# Binder substitutions at the strand edge of a PD-(D/E)XK nuclease family protein

The surface covered by the binder comprised an exposed β-strand, a neighboring hydrophobic patch and a rim of polar and charged residues. It belonged to a PD-(D/E)XK nuclease family protein from the Terrabacteria group, possibly a single domain, and the binder was a 64-residue miniprotein. All structures and binding effects described here were computed, and none is an experimental result.

Target sequence: MTTQTYTLSKLQMFDECPQKYKLCYIDKVHIIENINNSASQKGNNLHNLINYYLKGMDVSRLISALTPQEKLLWHNFITSDVKNYKFVSSEYSFNLKLDEYWLTGRIDALFEYGGDYIILDWKTGENFLPENVKFQTSFYLLCMYEILKSKNLIKKPEELSLNYMDLTSDSIVKIKFDEDSYMQYKNLILTIINKINEGKNFFCNKTSKCKLCKYYRACPYL

Starting binder sequence: MREEIILSVRFDGFNVEVYVSRRRARDLGDDDFARVFFFAALFFRRFNGLTEDEFRRLFRRALR

Computed backbone of the complex, before any changes:
Amino acid sequence: MTTQTYTLSKLQMFDECPQKYKLCYIDKVHIIENINNSASQKGNNLHNLINYYLKGMDVSRLISALTPQEKLLWHNFITSDVKNYKFVSSEYSFNLKLDEYWLTGRIDALFEYGGDYIILDWKTGENFLPENVKFQTSFYLLCMYEILKSKNLIKKPEELSLNYMDLTSDSIVKIKFDEDSYMQYKNLILTIINKINEGKNFFCNKTSKCKLCKYYRACPYL
Amino acid sequence: MREEIILSVRFDGFNVEVYVSRRRARDLGDDDFARVFFFAALFFRRFNGLTEDEFRRLFRRALR
């Protein structure tokens, strides 16, 4: 008997292409990838700075190491209205039991303001939004709503928002559920999990992106 | 202290609002507005699964 754990990446992969999910997680096809680390290091430096700052650590050395562009993004963060929110946690990892399944993930930060809770996800580049931002949004709002509700900290989905903060433009996209949307996207996530557990309908979603799929050579449909 | 709302839409069961900081709102020039609009448009495009061409067509019709 094994307990299945579902991450954003795992569920998102199935939603995008059930066949890719099968190759990755069921058949466990191993693909050797050429990884470019320079871009991820730049994003991580500013993310780490903000995280350490929110936790109350001395970040003066990290600030001095920023590039001019990173200093601009840092300035936009520290002068934003985020300073007026009550800090709850940063790099918050969660485990949620939903029915018999475990959902896991991590958010950049959680704040409280005016009786509402705010998931904050800051972006340090113009193209760092995920391709399926709707799925990511739905997953985080669902999971954090269930967690906060179970702790009696909120009662309605409207008391929680996910804020995508673009540090480049110094702007925020704020997204909320209502009760109907909460139910709709809860059912979507559970439907995906149920299809994974049925173990038989791993259809290929053939798109123009297939030529960029890392499993292109292993895919029986290509 | 409050953020300035630039755009508010209800979309596929979500309420989506675009804000700028109060500091930024007072100092918005044409370049700053273009950056905010570009970020919001990219979010909206990806949230709805639109191609770049589909988005441009919808956006141009909305401006007329």
């Amino acid at each position: 008997m094994t307990t299945q754990t579902y991450t954003l990446s795992k569920l998102q992969m199935f939603d995008e292409c059930p066949q890719k999910y099968k190759l990755c997680y069921i058949d466990k096809v191993h693909i050797i990838e050429n990884i470019n680390n320079s871009a991820s290091q730049k994003g991580n430096n500013l993310h780490n700075l903000i995280n350490y700052y929110l936790k109350g650590m001395d970040v003066s050395r990290l600030i001095s190491a920023l590039t001019p562009q990173e200093k601009l993004l840092w300035h936009n963060f520290i002068t934003s209205d985020v300073k007026n929110y009550k800090f709850v946690s940063s790099e918050y990892s969660f485990n949620l039991k939903l029915d018999e399944y475990w959902l896991t993930g991590r958010i950049d930060a959680l704040f409280e303001y005016g009786g509402d809770y705010i998931i904050l996800d800051w972006k340090t580049g113009e193209n760092f939004l995920p391709e399926n931002v709707k799925f990511q949004t739905s997953f985080y709002l669902l999971c954090m709503y269930e967690i906060l509700k179970s702790k009696n900290l909120i009662k309605k989905p409207e008391e929680l928002s996910l804020n995508y903060m673009d540090l480049t433009s110094d702007s925020i996209v704020k997204i909320k559920f209502d009760e109907d949307s909460y139910m709709q996207y809860k059912n979507l996530i559970l439907t995906i999990i149920n299809k994974i557990n049925e173990g038989k309908n791993f259809f290929c979603n053939k798109t123009s992106k297939c030529k960029l799929c890392k499993y292109y050579r292993a895919c029986p449909y290509l | 202290m409050r953020e300035e709302i630039i755009l508010s839409v209800r979309f596929d069961g979500f309420n989506v609002e675009v804000y700028v900081s109060r500091r930024r709102a007072r100092d918005l020039g044409d370049d700053d507005f273009a950056r905010v609009f570009f970020f919001a448009a990219l979010f909206f495009r990806r949230f709805n699964g639109l191609t770049e061409d589909e988005f441009r067509r919808l956006f141009r019709r909305a401006l007329r």

The binder's second strand formed backbone hydrogen bonds with target I172, K174 and K176, while its first helix lay across target L129, V133 and V173. Each mutant was made from the best design so far and compared with it.

## The helix face

The first mutant carried D32R, at a binder helix position with no stable target contact. It was predicted to bind far better and was carried forward. The arginine only grazed target S169 and D170, while binder G13 gained a backbone hydrogen bond to target D178. These contacts hardly explain so large a gain, although replacing a negative charge with a positive one near D170 may have helped.

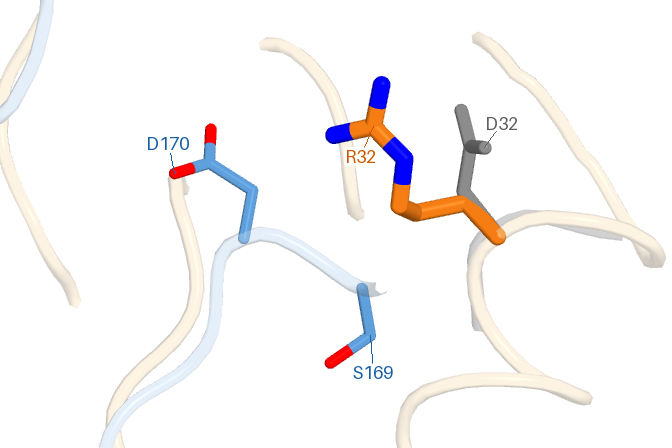
D32R near target S169 and D170, with the old side chain gray, the new one orange and target residues blue. Only one of the repeated predictions is pictured each time, with dashes for its possible hydrogen bonds; the text goes by what most predictions agree on, which may be fewer bonds.

F38R and R46E were introduced together. Binder F38 had no lasting contact, whereas R46 formed a salt bridge with target E131, hydrogen-bonded to the L129 backbone and touched V133. The mutant came out far behind in the prediction and could not be placed reliably on the target. A glutamate would probably repel E131, but the additional arginine may also have disturbed the binder.

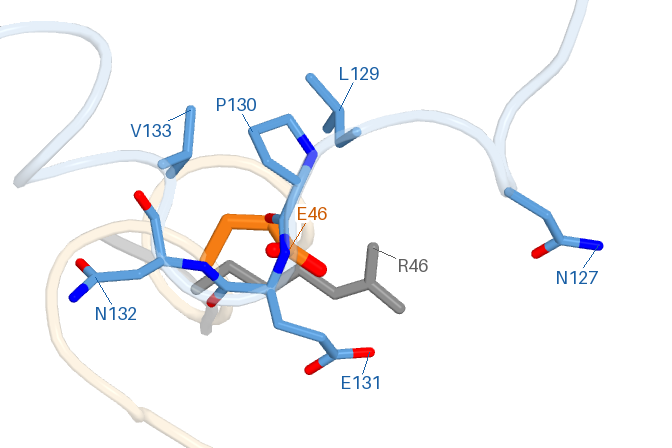
R46E, with the mutant laid onto the earlier pose, beside target L129, E131 and V133.

F39N replaced a binder ring that rested against target L129, D166 and V173. The substitution was predicted to be harmful. Asparagine touched target F128 and hydrogen-bonded to D166 but no longer reached L129 or V173, suggesting that a polar bond was poor compensation for hydrophobic contact.

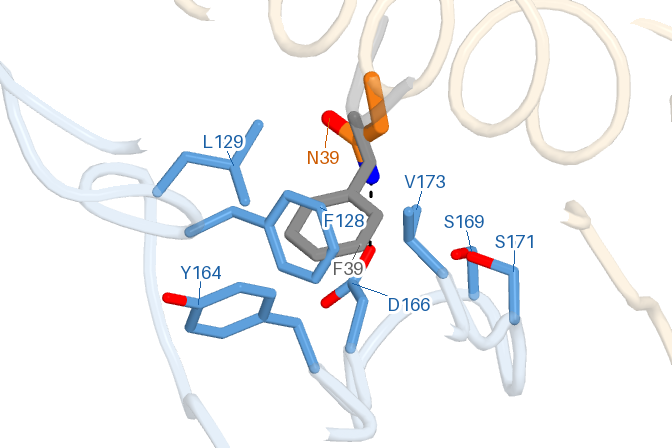
F39N among target F128, L129, D166 and V173.

## The acidic rim and the hydrophobic patch

M1S was paired with S21P. Binder M1 had brushed target D81, and S21, in the second strand, had no persistent partner. This mutant was predicted to bind better and became the best design so far. Serine 1 made no steady contact, but the proline settled against target D170, and binder R46 gained a backbone hydrogen bond to target V133. The proline's fit may have contributed, although neither substitution was tested alone.

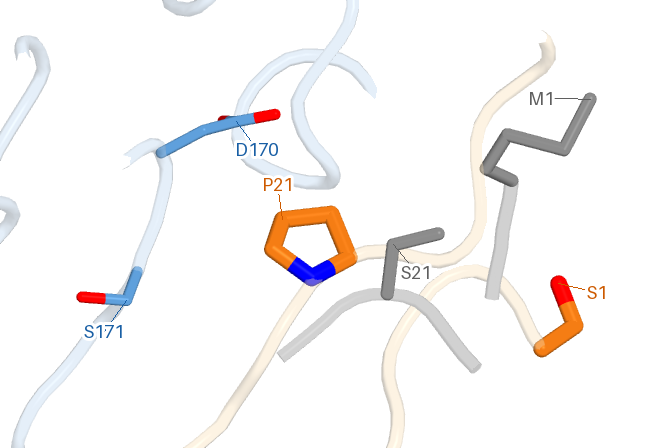
S21P, from the mutant also carrying M1S, with target D170 and S171.

L42A and F43H altered adjacent helix residues. Binder L42 touched target L129, and F43 lay among L129, V133, Y164, V173 and I175. Predicted binding was much worse. Alanine still reached target L129 and also met F128, but histidine lost V133 and I175, and binder R46 lost its hydrogen bonds to the target backbone. The smaller side chains probably filled the patch less well.

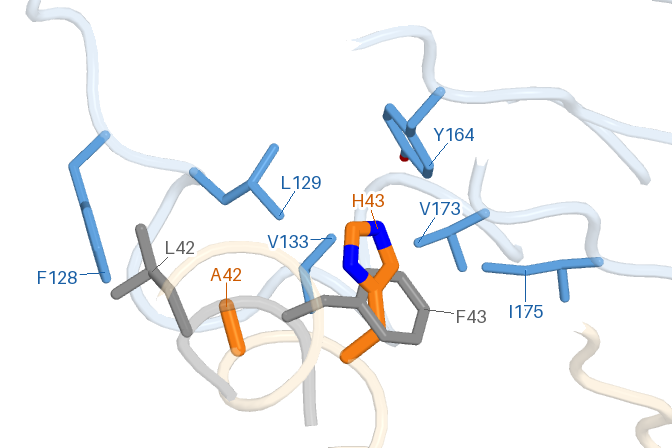
F43H and L42A with target F128, L129, V133, Y164, V173 and I175.

The next mutant combined E3Y and N15T. Binder E3 sat against the like-charged target D81, and N15 paired through its backbone with target K176. The mutant came out ahead in the prediction, and both substitutions were retained. Threonine preserved the pairing, while tyrosine contacted target S80, D81, D170 and I172 and hydrogen-bonded to D170. Binder R2 also gained hydrogen bonds to target N76 and T79. Relief of repulsion and a broader contact are plausible reasons, though a contribution from threonine, which suits strands, cannot be excluded.

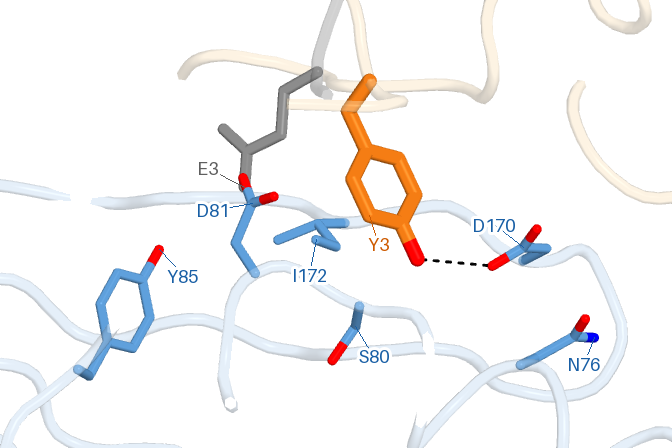
E3Y beside target S80, D81, D170 and I172.

## The paired strand and its flanks

V16I and P21D changed binder residues that touched target I175 and D170, respectively. The prediction was essentially unchanged, and the pair was not adopted. Isoleucine maintained the I175 contact, whereas aspartate brought a like charge close to D170. Either both were tolerated or their effects cancelled.

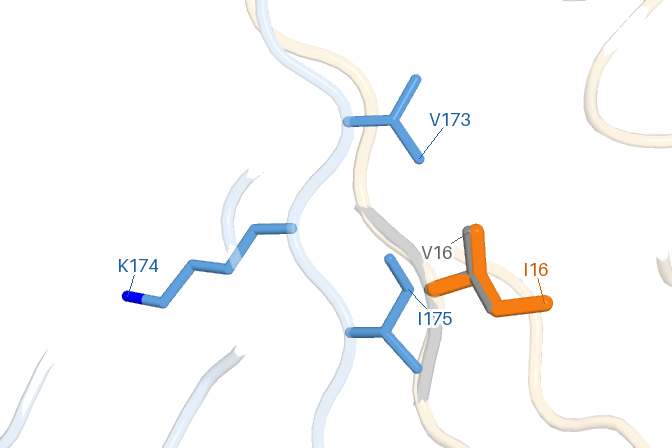
V16I beside target V173, K174 and I175.

R2K exchanged a binder arginine that hydrogen-bonded to target N76 and T79 and formed a salt bridge with D170. It was predicted to be harmless but no improvement, so arginine stayed. Lysine kept bonds to the same residues, suggesting that either long, positive side chain could serve.

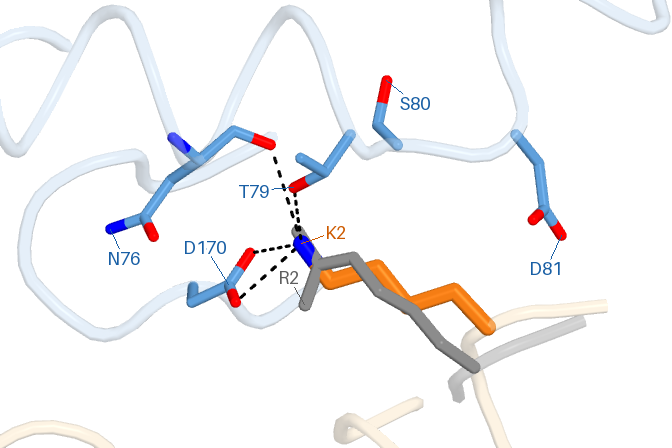
R2K with target N76, T79, D81 and D170.

V36A shortened a binder helix residue that made only glancing contact with target S169 and S171. The mutant came out level in the prediction and was set aside. Alanine made the same faint contacts, so valine's extra bulk apparently added little.

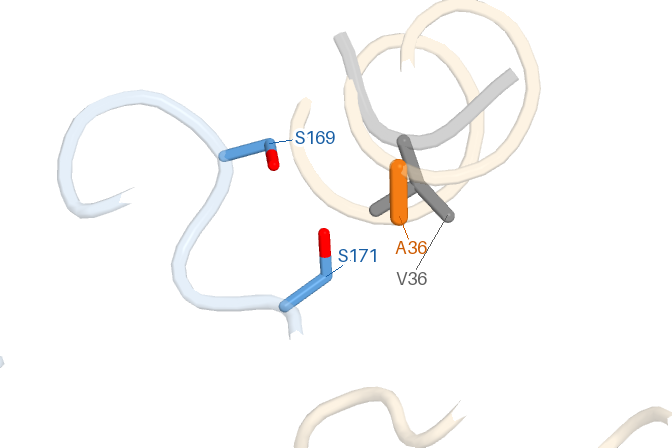
V36A opposite target S169 and S171.

R2N was combined with V18K. Binder R2 engaged target N76, T79 and D170, while V18 lightly touched I172 and V173. The pair was predicted to be very harmful. Asparagine lost the arginine's bonds and merely skimmed target D81, and lysine gained no firm partner. Loss of the salt bridge or a new charge beside hydrophobic residues could each have been responsible.

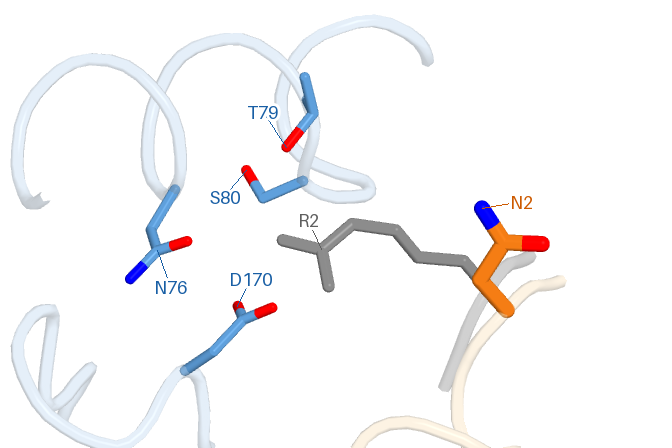
R2N with target N76, T79, S80 and D170.

## The helix and adjoining positions

E17F and F47Y came next. Binder E17 paired through its backbone with target K174, and F47 leaned on target V133, K134 and T137. The mutant fell far behind in the prediction. F17 kept the pairing and lay against K174, but Y47 retained only K134. The added hydroxyl may have fitted poorly, or the loss of a negative charge near K174 may have mattered.

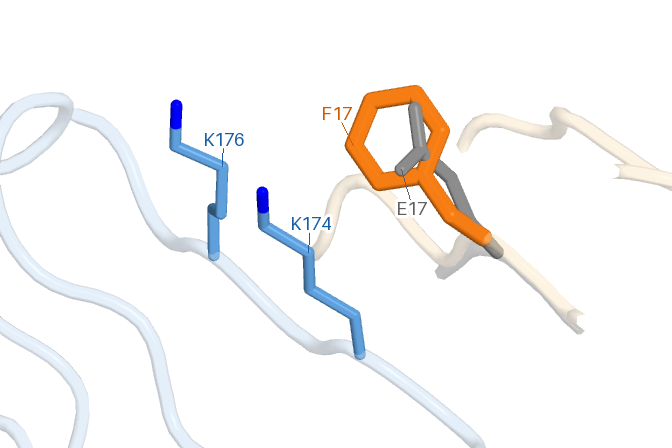
E17F beside target K174 and K176.

S1H accompanied F39Y. In the best design so far, binder S1 hydrogen-bonded to target D81, and F39 contacted L129, D166 and V173. This mutant was predicted to bind far worse. Histidine found no stable partner, and tyrosine left the phenylalanine's contacts to touch target S171 and hydrogen-bond to S169. As with asparagine, a polar group seemed ill suited to position 39, although S1H may have shared the cost.

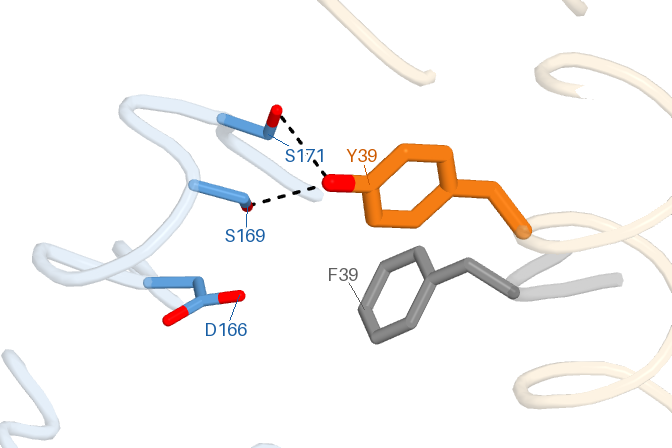
F39Y, with the old binder laid onto the new pose, near target D166, S169 and S171.

R46K and F47V replaced the binder arginine linked to target L129, E131 and V133 and the ring against V133, K134 and T137. Together they were predicted to be strongly harmful. Lysine lost the salt bridge and hydrogen bond, only brushing target P130 and E131, and valine reached only V133. Positive charge alone did not preserve the arginine's contacts, but either substitution could have caused the decline.

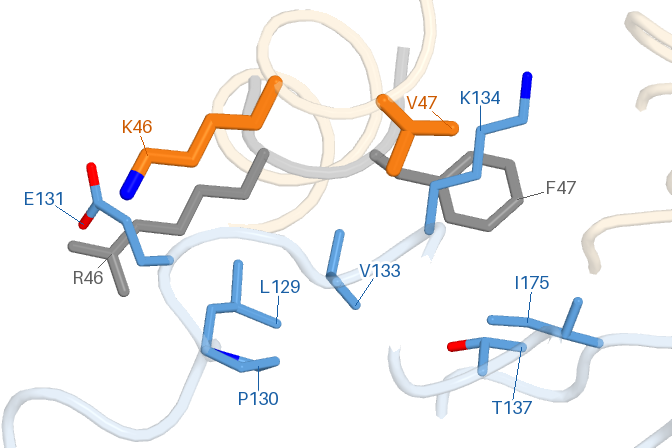
R46K and F47V with target L129, E131, V133, K134 and T137.

F43H was then made alone, again replacing the binder ring amid target L129, V133, Y164, V173 and I175. Predicted binding dropped sharply. Histidine touched target F128, L129 and V173 but lost V133, Y164 and I175. A smaller, more polar ring thus appeared inadequate here, and could account for the earlier decline without L42A.

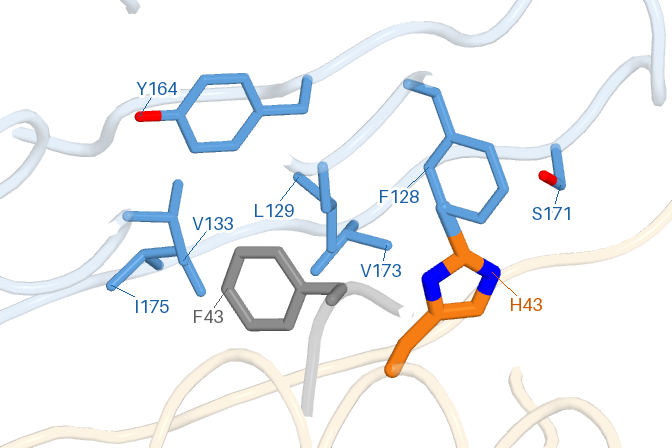
F43H among target F128, L129, V133, Y164, V173 and I175.

G13S was paired with F39Q. The backbone of binder G13 hydrogen-bonded to target D178 and S181, and F39 lay against L129, D166 and V173. The mutant came out well behind in the prediction. Serine preserved the glycine's bonds and added side-chain contact with S181, whereas glutamine only grazed target S169. Lost hydrophobic contact again offered a likely explanation, although serine might also have strained the loop.

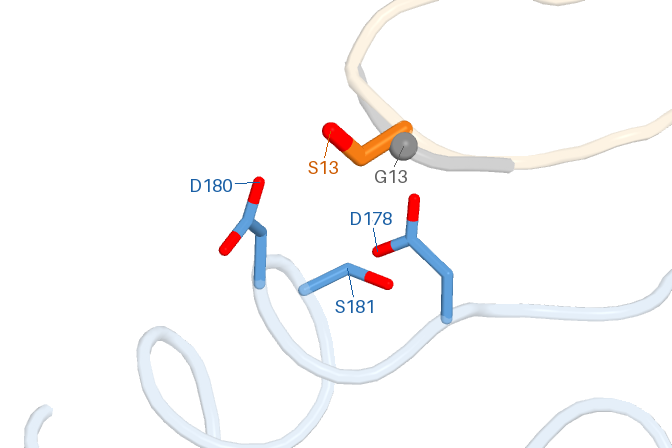
G13S beside target D178, D180 and S181.

## Requirements of the target surface

The best design overall carried M1S, E3Y, N15T, S21P and D32R. It had a confidently modelled interface and was predicted to bind far better than the starting design.

Final binder sequence: SRYEIILSVRFDGFTVEVYVPRRRARDLGDDRFARVFFFAALFFRRFNGLTEDEFRRLFRRALR

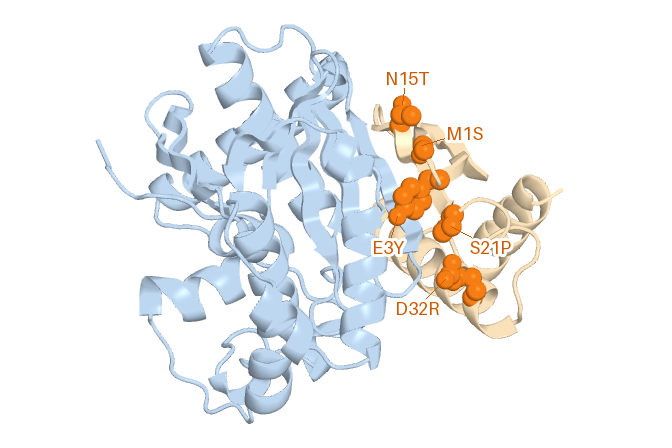
The final complex, with the target pale blue, the binder pale orange and side chains that differ from the start as orange spheres.

The predictions favored a paired strand backed by hydrophobic side chains. Binder positions 15, 17 and 19 supplied the backbone pairing, while F14, never varied, lay against target I175, F177 and Y185. Phenylalanine was preferred at binder positions 39 and 43, over target L129 and V173, where more polar replacements are best avoided. Retaining binder R46 beside target E131 and F47 against V133 was also favored, although that evidence came only from double mutants.

Along the acidic rim around target D81 and D170, the predictions favored arginine rather than aspartate at binder position 32, arginine or lysine at position 2 and, less certainly, tyrosine rather than glutamate at position 3. Binder position 36 tolerated a smaller side chain, and positions 16 and 21 tolerated a joint change. Above all, the predictions argued against trading hydrophobic contact at the helix face for polar bonds.